Designing a minibinder against a Caudoviricetes DNA binding protein

The target is a DNA binding protein from unclassified Caudoviricetes, or possibly one domain of it.

Target sequence: MAERSMFNPIPEGQPAYNPIGRVSVGSLSREYNLVACRRCGAALPEEGVYRDQHDGFHLGIDKLYEWALLQEQKAGNA

Starting binder sequence: SVEEKLEMFDKIIEEEEEYIEGLMELLSEDDPEVAEIIISSNRTLKKKVKALLRLLRRLERRDDEDDEDDEDE

The predicted pose of the binder on its target:
């Protein structure tokens, strides 16, 4: 149950990421907002390209998962 | 083929791991507890994707058996 929850899409109208806190990058004197992916729990900065990259990870994993389920259905039914 | 899907899986995982390592380098200087949160979340992610890897490897075994079509001869 819990392991398969990351393969379910987030319902439309709900956020894909939850805020979990702010961090300071001392070398840059900047603050970043950390968010957690609601699908898998991965923590990453809200700013920049980090969410887009992580979304691409899920897209690739989703495609592989759906393909694998289809293959197992074929093998199981003959 | 399953072999192609296994290669895609490995590549997707490697890219995500390199991405997380980059986040670690960016953030680890400021707060070790934040770095630990990122490490822990990445380890949890790897556990979840390993179930998919096991499914792909089991399908790979079935393909090998099916490729030996004349095994019933």
């Amino acid at each position: 149950m819990a392991e398969r929850s990351m393969f379910n899409p987030i319902p439309e109208g709900q956020p894909a990421y939850n805020p979990i806190g702010r961090v300071s990058v001392g070398s840059l004197s900047r603050e970043y907002n950390l968010v957690a992916c609601r699908r898998c729990g991965a923590a990453l900065p809200e700013e920049g390209v980090y969410r887009d990259q992580h979304d691409g990870f899920h897209l690739g994993i989703d495609k592989l998962y759906e393909w694998a389920l289809l293959q197992e259905q074929k093998a199981g039914n003959a | 083929s399953v072999e192609e899907k296994l290669e895609m899986f490995d590549k997707i995982i490697e890219e995500e791991e390199e991405y997380i390592e980059g986040l670690m380098e960016l953030l680890s200087e400021d707060d070790p507890e934040v770095a630990e949160i990122i490490i822990s979340s990445n380890r949890t992610l790897k556990k979840k994707v390993k179930a998919l890897l096991r499914l792909l490897r089991r399908l790979e075994r079935r393909d090998d058996e099916d490729d030996e079509d004349d095994e019933d001869e």

All structures and effects on binding described here are computed predictions, not measurements.

Round 1 makes the substitution D30→E in the binder's first helix, and predicted binding is about the same. D30 rests against target V25, while the longer glutamate also reaches target G26 and S27 and hydrogen bonds to the backbone and side chain of S27. The added contacts bring no clear benefit, so the starting design remains the current lead.

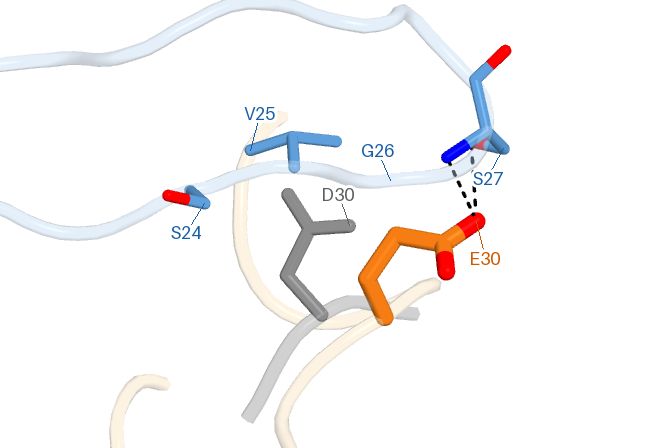
D30→E near target V25, G26 and S27, with the old side chain in gray, the new one in orange and target residues in blue. Throughout, dashed lines are the polar contacts of just the one model drawn; a bond that most other predictions lack is treated as absent in the text.

Round 2 tries E16→P/I38→F, which is less likely to bind, by the model. Binder E16, in the first helix, hydrogen bonds to target H54 and touches F57, whereas I38, in the second, has no steady partner. The variant cannot be placed reliably on the target. Proline may disturb the helix, but its effect cannot be separated from that of the phenylalanine. Neither is kept.

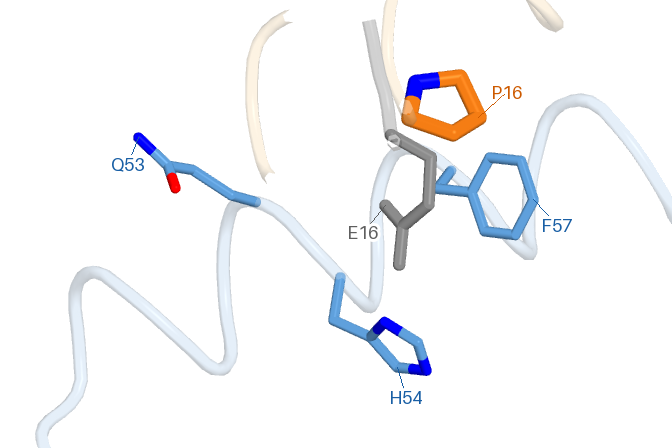
E16→P beside target Q53, H54 and F57.

In round 3, L59→M gives weaker predicted binding and is dropped. The leucine, late in the second helix, lies against target A68, Q71 and E72. A more flexible methionine may fit this helical surface less well, though the variant's placement is too uncertain to tell.

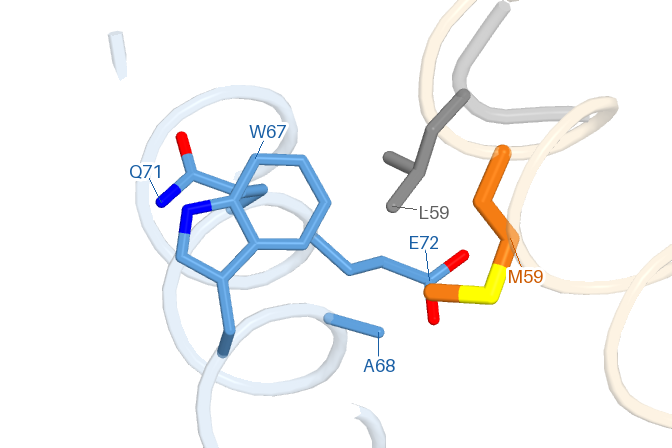
L59→M overlaid on the earlier design's pose, near target A68, Q71 and E72.

Round 4 pairs K5→P/F9→L, and the result is expected to be a weaker binder. In the current lead's first helix, K5 meets target L64 and W67, and F9 meets target I61 and L64. The variant has no dependable bound structure. Helix strain from proline or loss of the aromatic ring could each be responsible, and the pair is set aside.

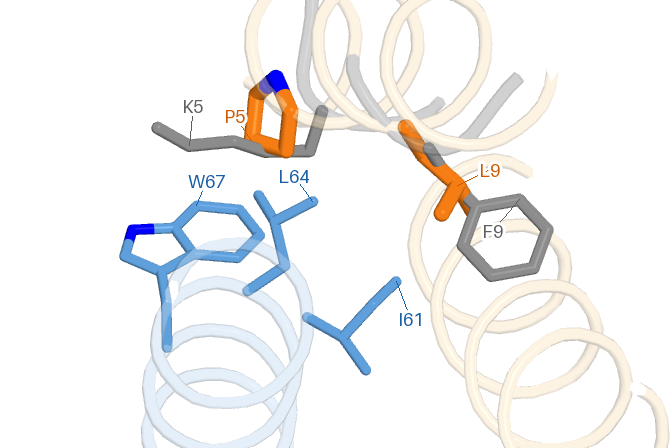
K5→P/F9→L with target I61, L64 and W67.

With V2→T/L26→H in round 5, predicted binding is weaker. Binder V2 touches target W67, and L26, toward the other end of the first helix, only grazes target V25, L28 and Y50. Both substitutions add polarity near hydrophobic surface, a plausible cost, but the new contacts are unresolved. The current lead stands.

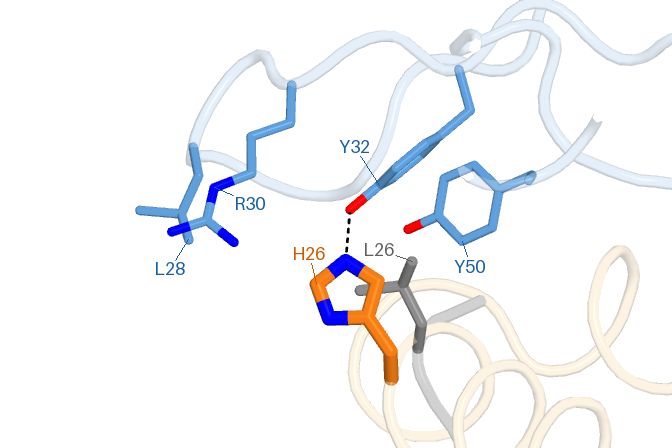
L26→H among target L28, R30, Y32 and Y50.

Round 6 tests K5→G, which leaves predicted binding essentially unchanged. Glycine retains only faint contact with target L64 and W67. Elsewhere, the first helix loses contacts with target W67 and I61 and its hydrogen bond to H54, while the second gains contact with target C40 and hydrogen bonds to the backbones of A42 and M6. These shifts may offset each other, and K5 stays.

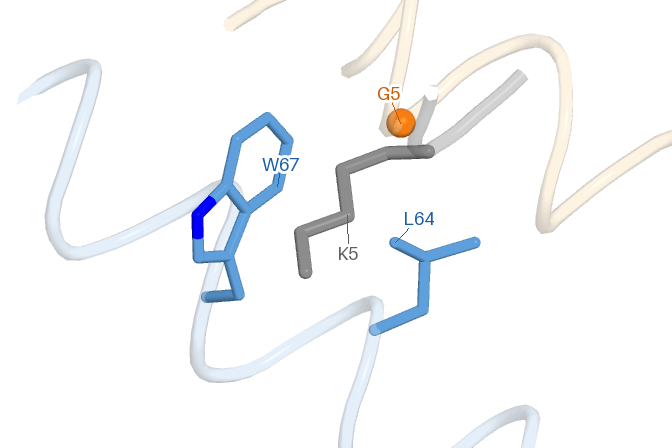
K5→G next to target L64 and W67.

Round 7 makes L59→F, and the design is about as likely to bind as the current lead, by the model. The ring meets target A68, Q71 and E72, just as leucine does. This site seems to accept extra bulk without rewarding it, and the substitution is not carried forward.

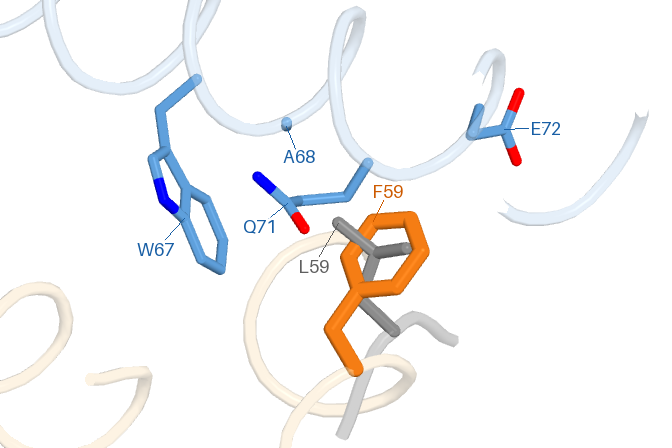
L59→F facing target W67, A68, Q71 and E72.

Round 8 introduces N42→H, and predicted binding is stronger. The asparagine, in the second helix, makes no consistent target contact. Histidine lies against target A42 and hydrogen bonds to the backbone of A43, probably because its larger polar side chain can span the gap to this strand. Although binder E16 loses its hydrogen bond to target H54, this design becomes the current lead.

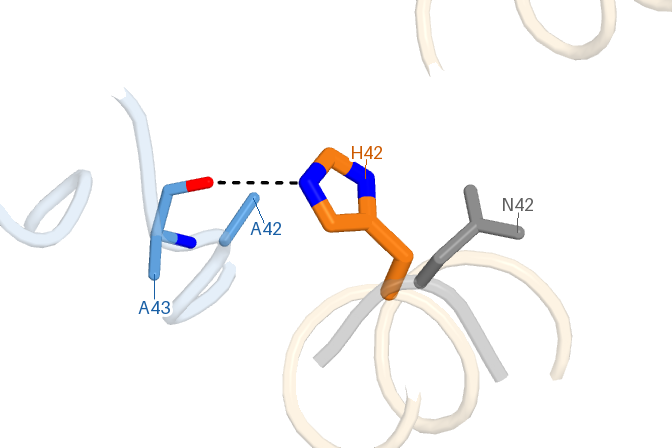
N42→H alongside target A42 and A43.

The round 9 variant, F9→M/Y19→I, is far less likely to bind, by the model. It removes both aromatic rings from the first helix: F9, which covers target I61 and L64, and Y19, which contacts target Y50 and Q53 and hydrogen bonds to the Y50 backbone. An isoleucine side chain cannot form that bond, but without a reliable complex or separate tests, neither change can be singled out. Both are discarded.

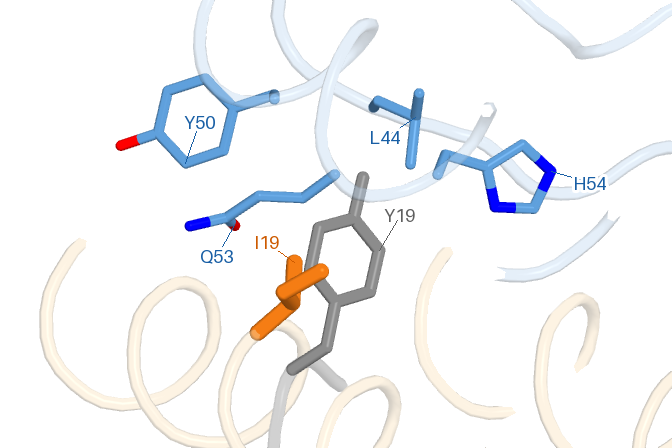
Y19→I near target L44, Y50, Q53 and H54.

Round 10 tries L45→F, and predicted binding is much stronger. From the second helix, leucine touches target C40 and F57. Phenylalanine keeps these and also reaches target F7, H54 and H58, while binder Y19 gains contact with target F57. The ring appears to fill an aromatic pocket between the target's loops and helix that leucine leaves partly empty. The current lead now carries N42→H/L45→F.

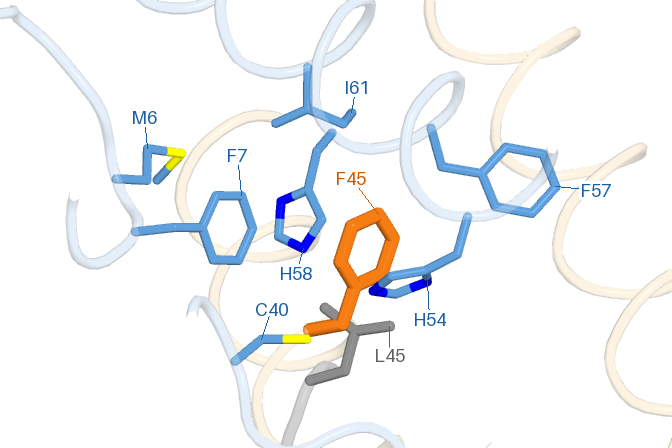
L45→F among target F7, C40, H54, F57 and H58.

In round 11, L27→F is expected to give a weaker binder. Leucine, late in the first helix, contacts target Y32 and P45. The ring keeps Y32 but trades P45 for target V23 and V25. Farther off, binder F45 loses target F7 and binder L52 loses target M6, so accommodating the ring may shift the binder away from that loop. The current lead is unchanged.

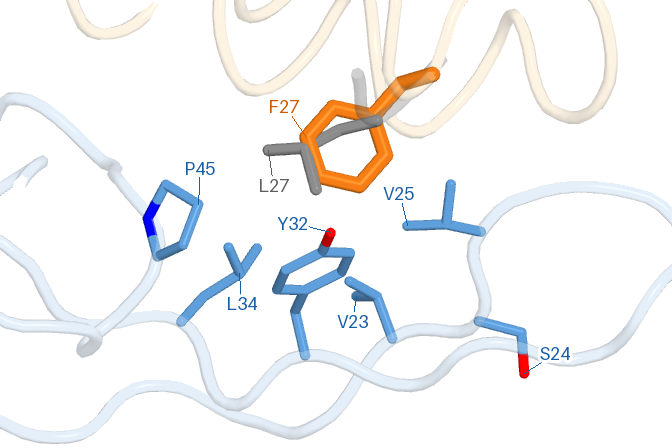
L27→F near target V23, V25, Y32 and P45.

Round 12 makes F45→N, and predicted binding weakens. Asparagine touches only target C40 and F57, giving up F7, H54 and H58. Other contacts rearrange, including a new salt bridge from binder E29 to target R30, without making up the difference. This supports the idea that the pocket prefers a large nonpolar ring, and F45 is retained.

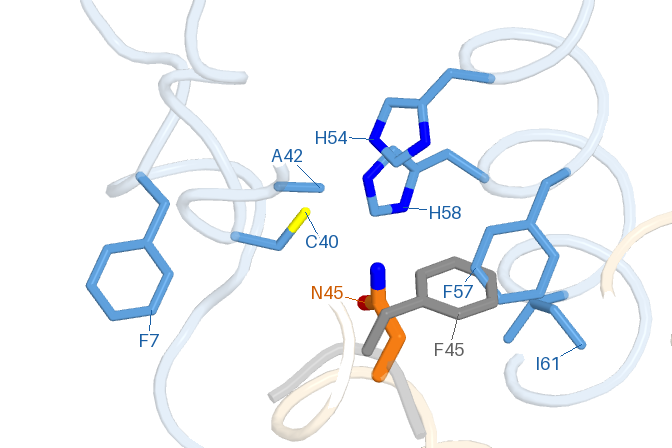
F45→N with target F7, C40, H54, F57 and H58.

Round 13 combines Y19→A/H42→L, making the design much less likely to bind, by the model. Alanine lacks the ring that meets target Y50, Q53 and F57, and neither new side chain can replace the hydrogen bonds to the backbones of target Y50 and A43. No trustworthy binding arrangement emerges, and either loss could matter. The pair is rejected.

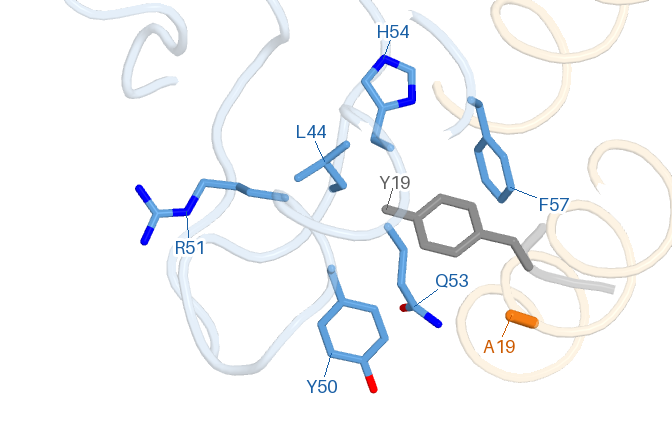
Y19→A overlaid on the earlier design's pose, near target Y50, Q53, H54 and F57.

With I38→P in round 14, predicted binding is far weaker. Binder I38 only brushes target A43, so lost contact seems too small an explanation. Proline more probably distorts the second helix just ahead of binder S41, H42 and F45, although the variant's structure on the target is uncertain. I38 stays.

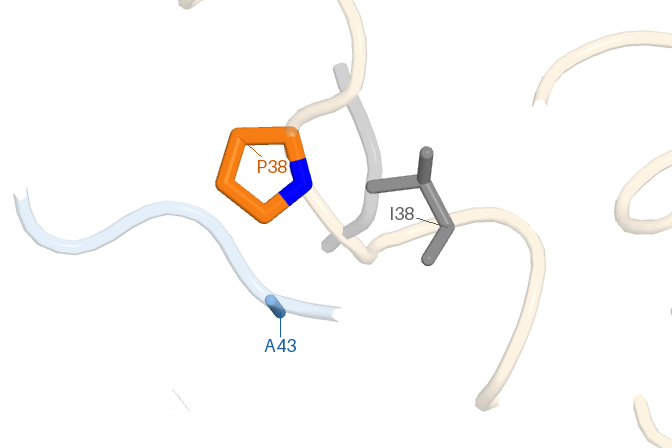
I38→P overlaid on the earlier design's pose, beside target A43.

Round 15 tests K48→S/D66→Y, which is expected to be a weaker binder. K48, in the second helix, lies along target M6 and F7 and hydrogen bonds to the M6 backbone. Serine still touches M6 but loses the rest, and binder F45 and L52 also lose contacts with this loop. Binder position 66 has no steady target contact before or after, so the serine is the likelier cause, though it is not tested alone. Neither is kept.

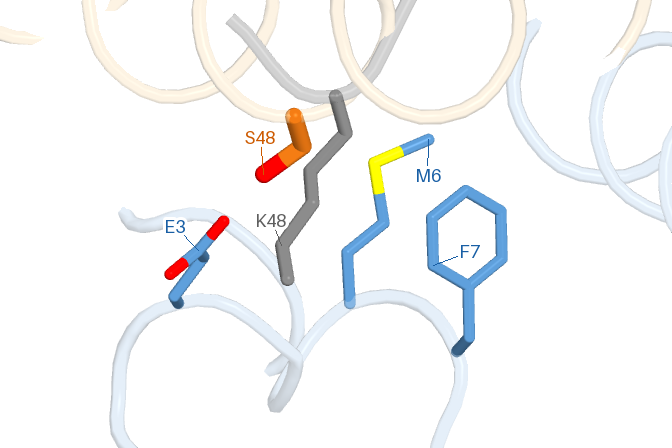
K48→S near target E3, M6 and F7.

In round 16, F9→R/F45→Y makes predicted binding much weaker. The substitutions put a charge where binder F9 meets target I61 and L64, and a hydroxyl on the ring that occupies the pocket around target F7, F57 and H58. Either polar group could be costly to bury, but the variant cannot be positioned with confidence. The current lead holds.

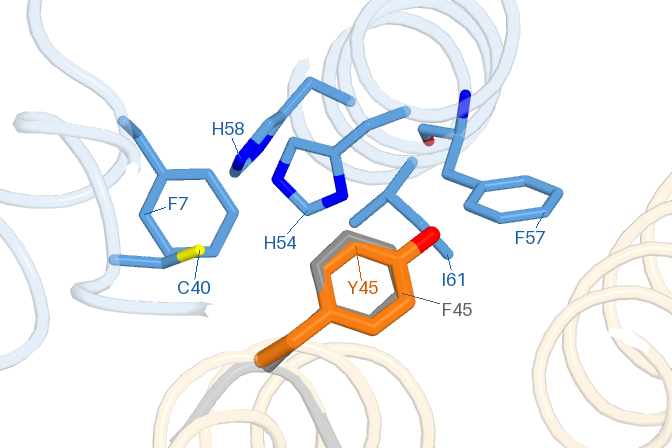
F45→Y among target F7, C40, H54, F57 and H58.

Round 17 makes R58→I, and the design is far less likely to bind, by the model. Binder R58, in the second helix, forms a salt bridge with target E72, which isoleucine cannot do. Losing that charge pair may explain the drop, though there is no reliable complex to confirm it. The arginine stays.

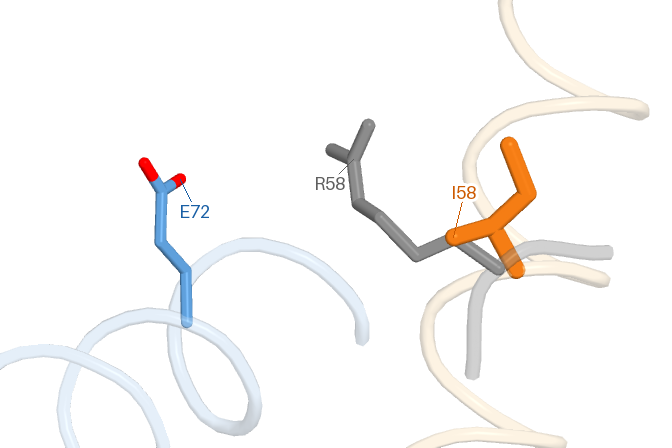
R58→I opposite target E72.

Round 18 tries E16→F/L27→F, and the result is expected to be a stronger binder. Binder position 16 still meets target F57, now with an aromatic ring in place of a charged side chain. Binder F27 holds target Y32 and P45 and adds V25, while binder H42 loses its hydrogen bond to target A43. Since L27→F alone weakens predicted binding, the gain probably depends on F16, by itself or in concert with F27. Both enter the current lead.

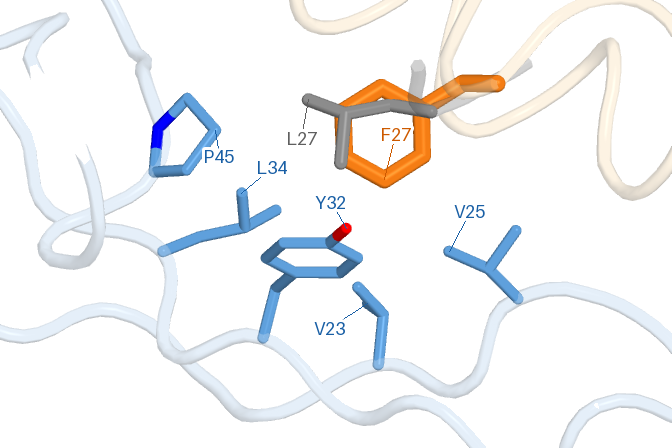
L27→F with target V23, V25, Y32, L34 and P45.

Round 19 tests F9→L alone, and predicted binding is weaker. Leucine keeps target L64 but no longer reaches I61. Binder F45 picks up target I61 and loses F7, and binder L52 loses target M6, suggesting that the ring at position 9 helps seat the second helix too. F9 is retained.

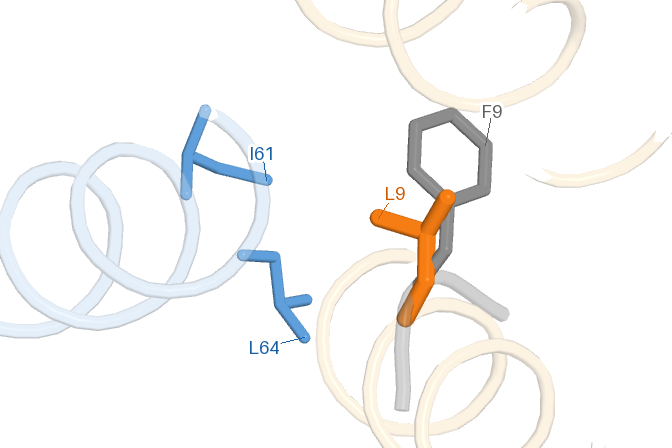
F9→L beside target I61 and L64.

The best design overall comes from round 18 and carries E16→F/L27→F/N42→H/L45→F. Its predicted binding is much stronger than that of the starting design, and its interface is modelled with confidence.

Final binder sequence: SVEEKLEMFDKIIEEFEEYIEGLMELFSEDDPEVAEIIISSHRTFKKKVKALLRLLRRLERRDDEDDEDDEDE

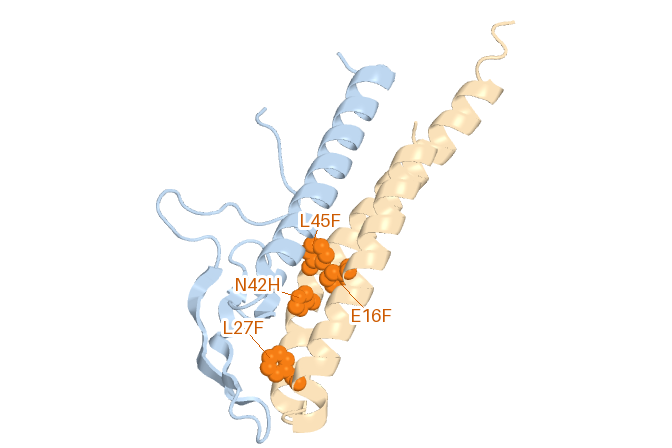
The whole final complex, with the target in pale blue, the binder in pale orange and the side chains that differ from the start as orange spheres.

Against this target, the predictions favor two unbroken helices that present a hydrophobic face rich in aromatic rings. The clearest preference is for phenylalanine at binder position 45, in the pocket formed by target F7, C40, F57 and H58. Along the first helix, they favor F9 over target I61 and L64, and F16 against target F57, with F27 near target Y32 and P45 favored only alongside F16. Binder Y19 sits against target Y50, Q53 and F57 and also looks worth keeping, though it is only ever changed as part of a pair.

Around this core, the predictions favor polar side chains long enough to reach the target: H42 at the strand bearing target A42, arginine at binder position 58 near target E72, and probably K48 at the target's M6 and F7 loop. Binder L52, L55, L56 and L59 cover the target helix, with phenylalanine tolerated at 59 and methionine disfavored. Glycine at binder position 5 and glutamate at 30 make little predicted difference. The changes to avoid, by the model, are proline within the helices and smaller or more polar replacements for the central aromatic residues.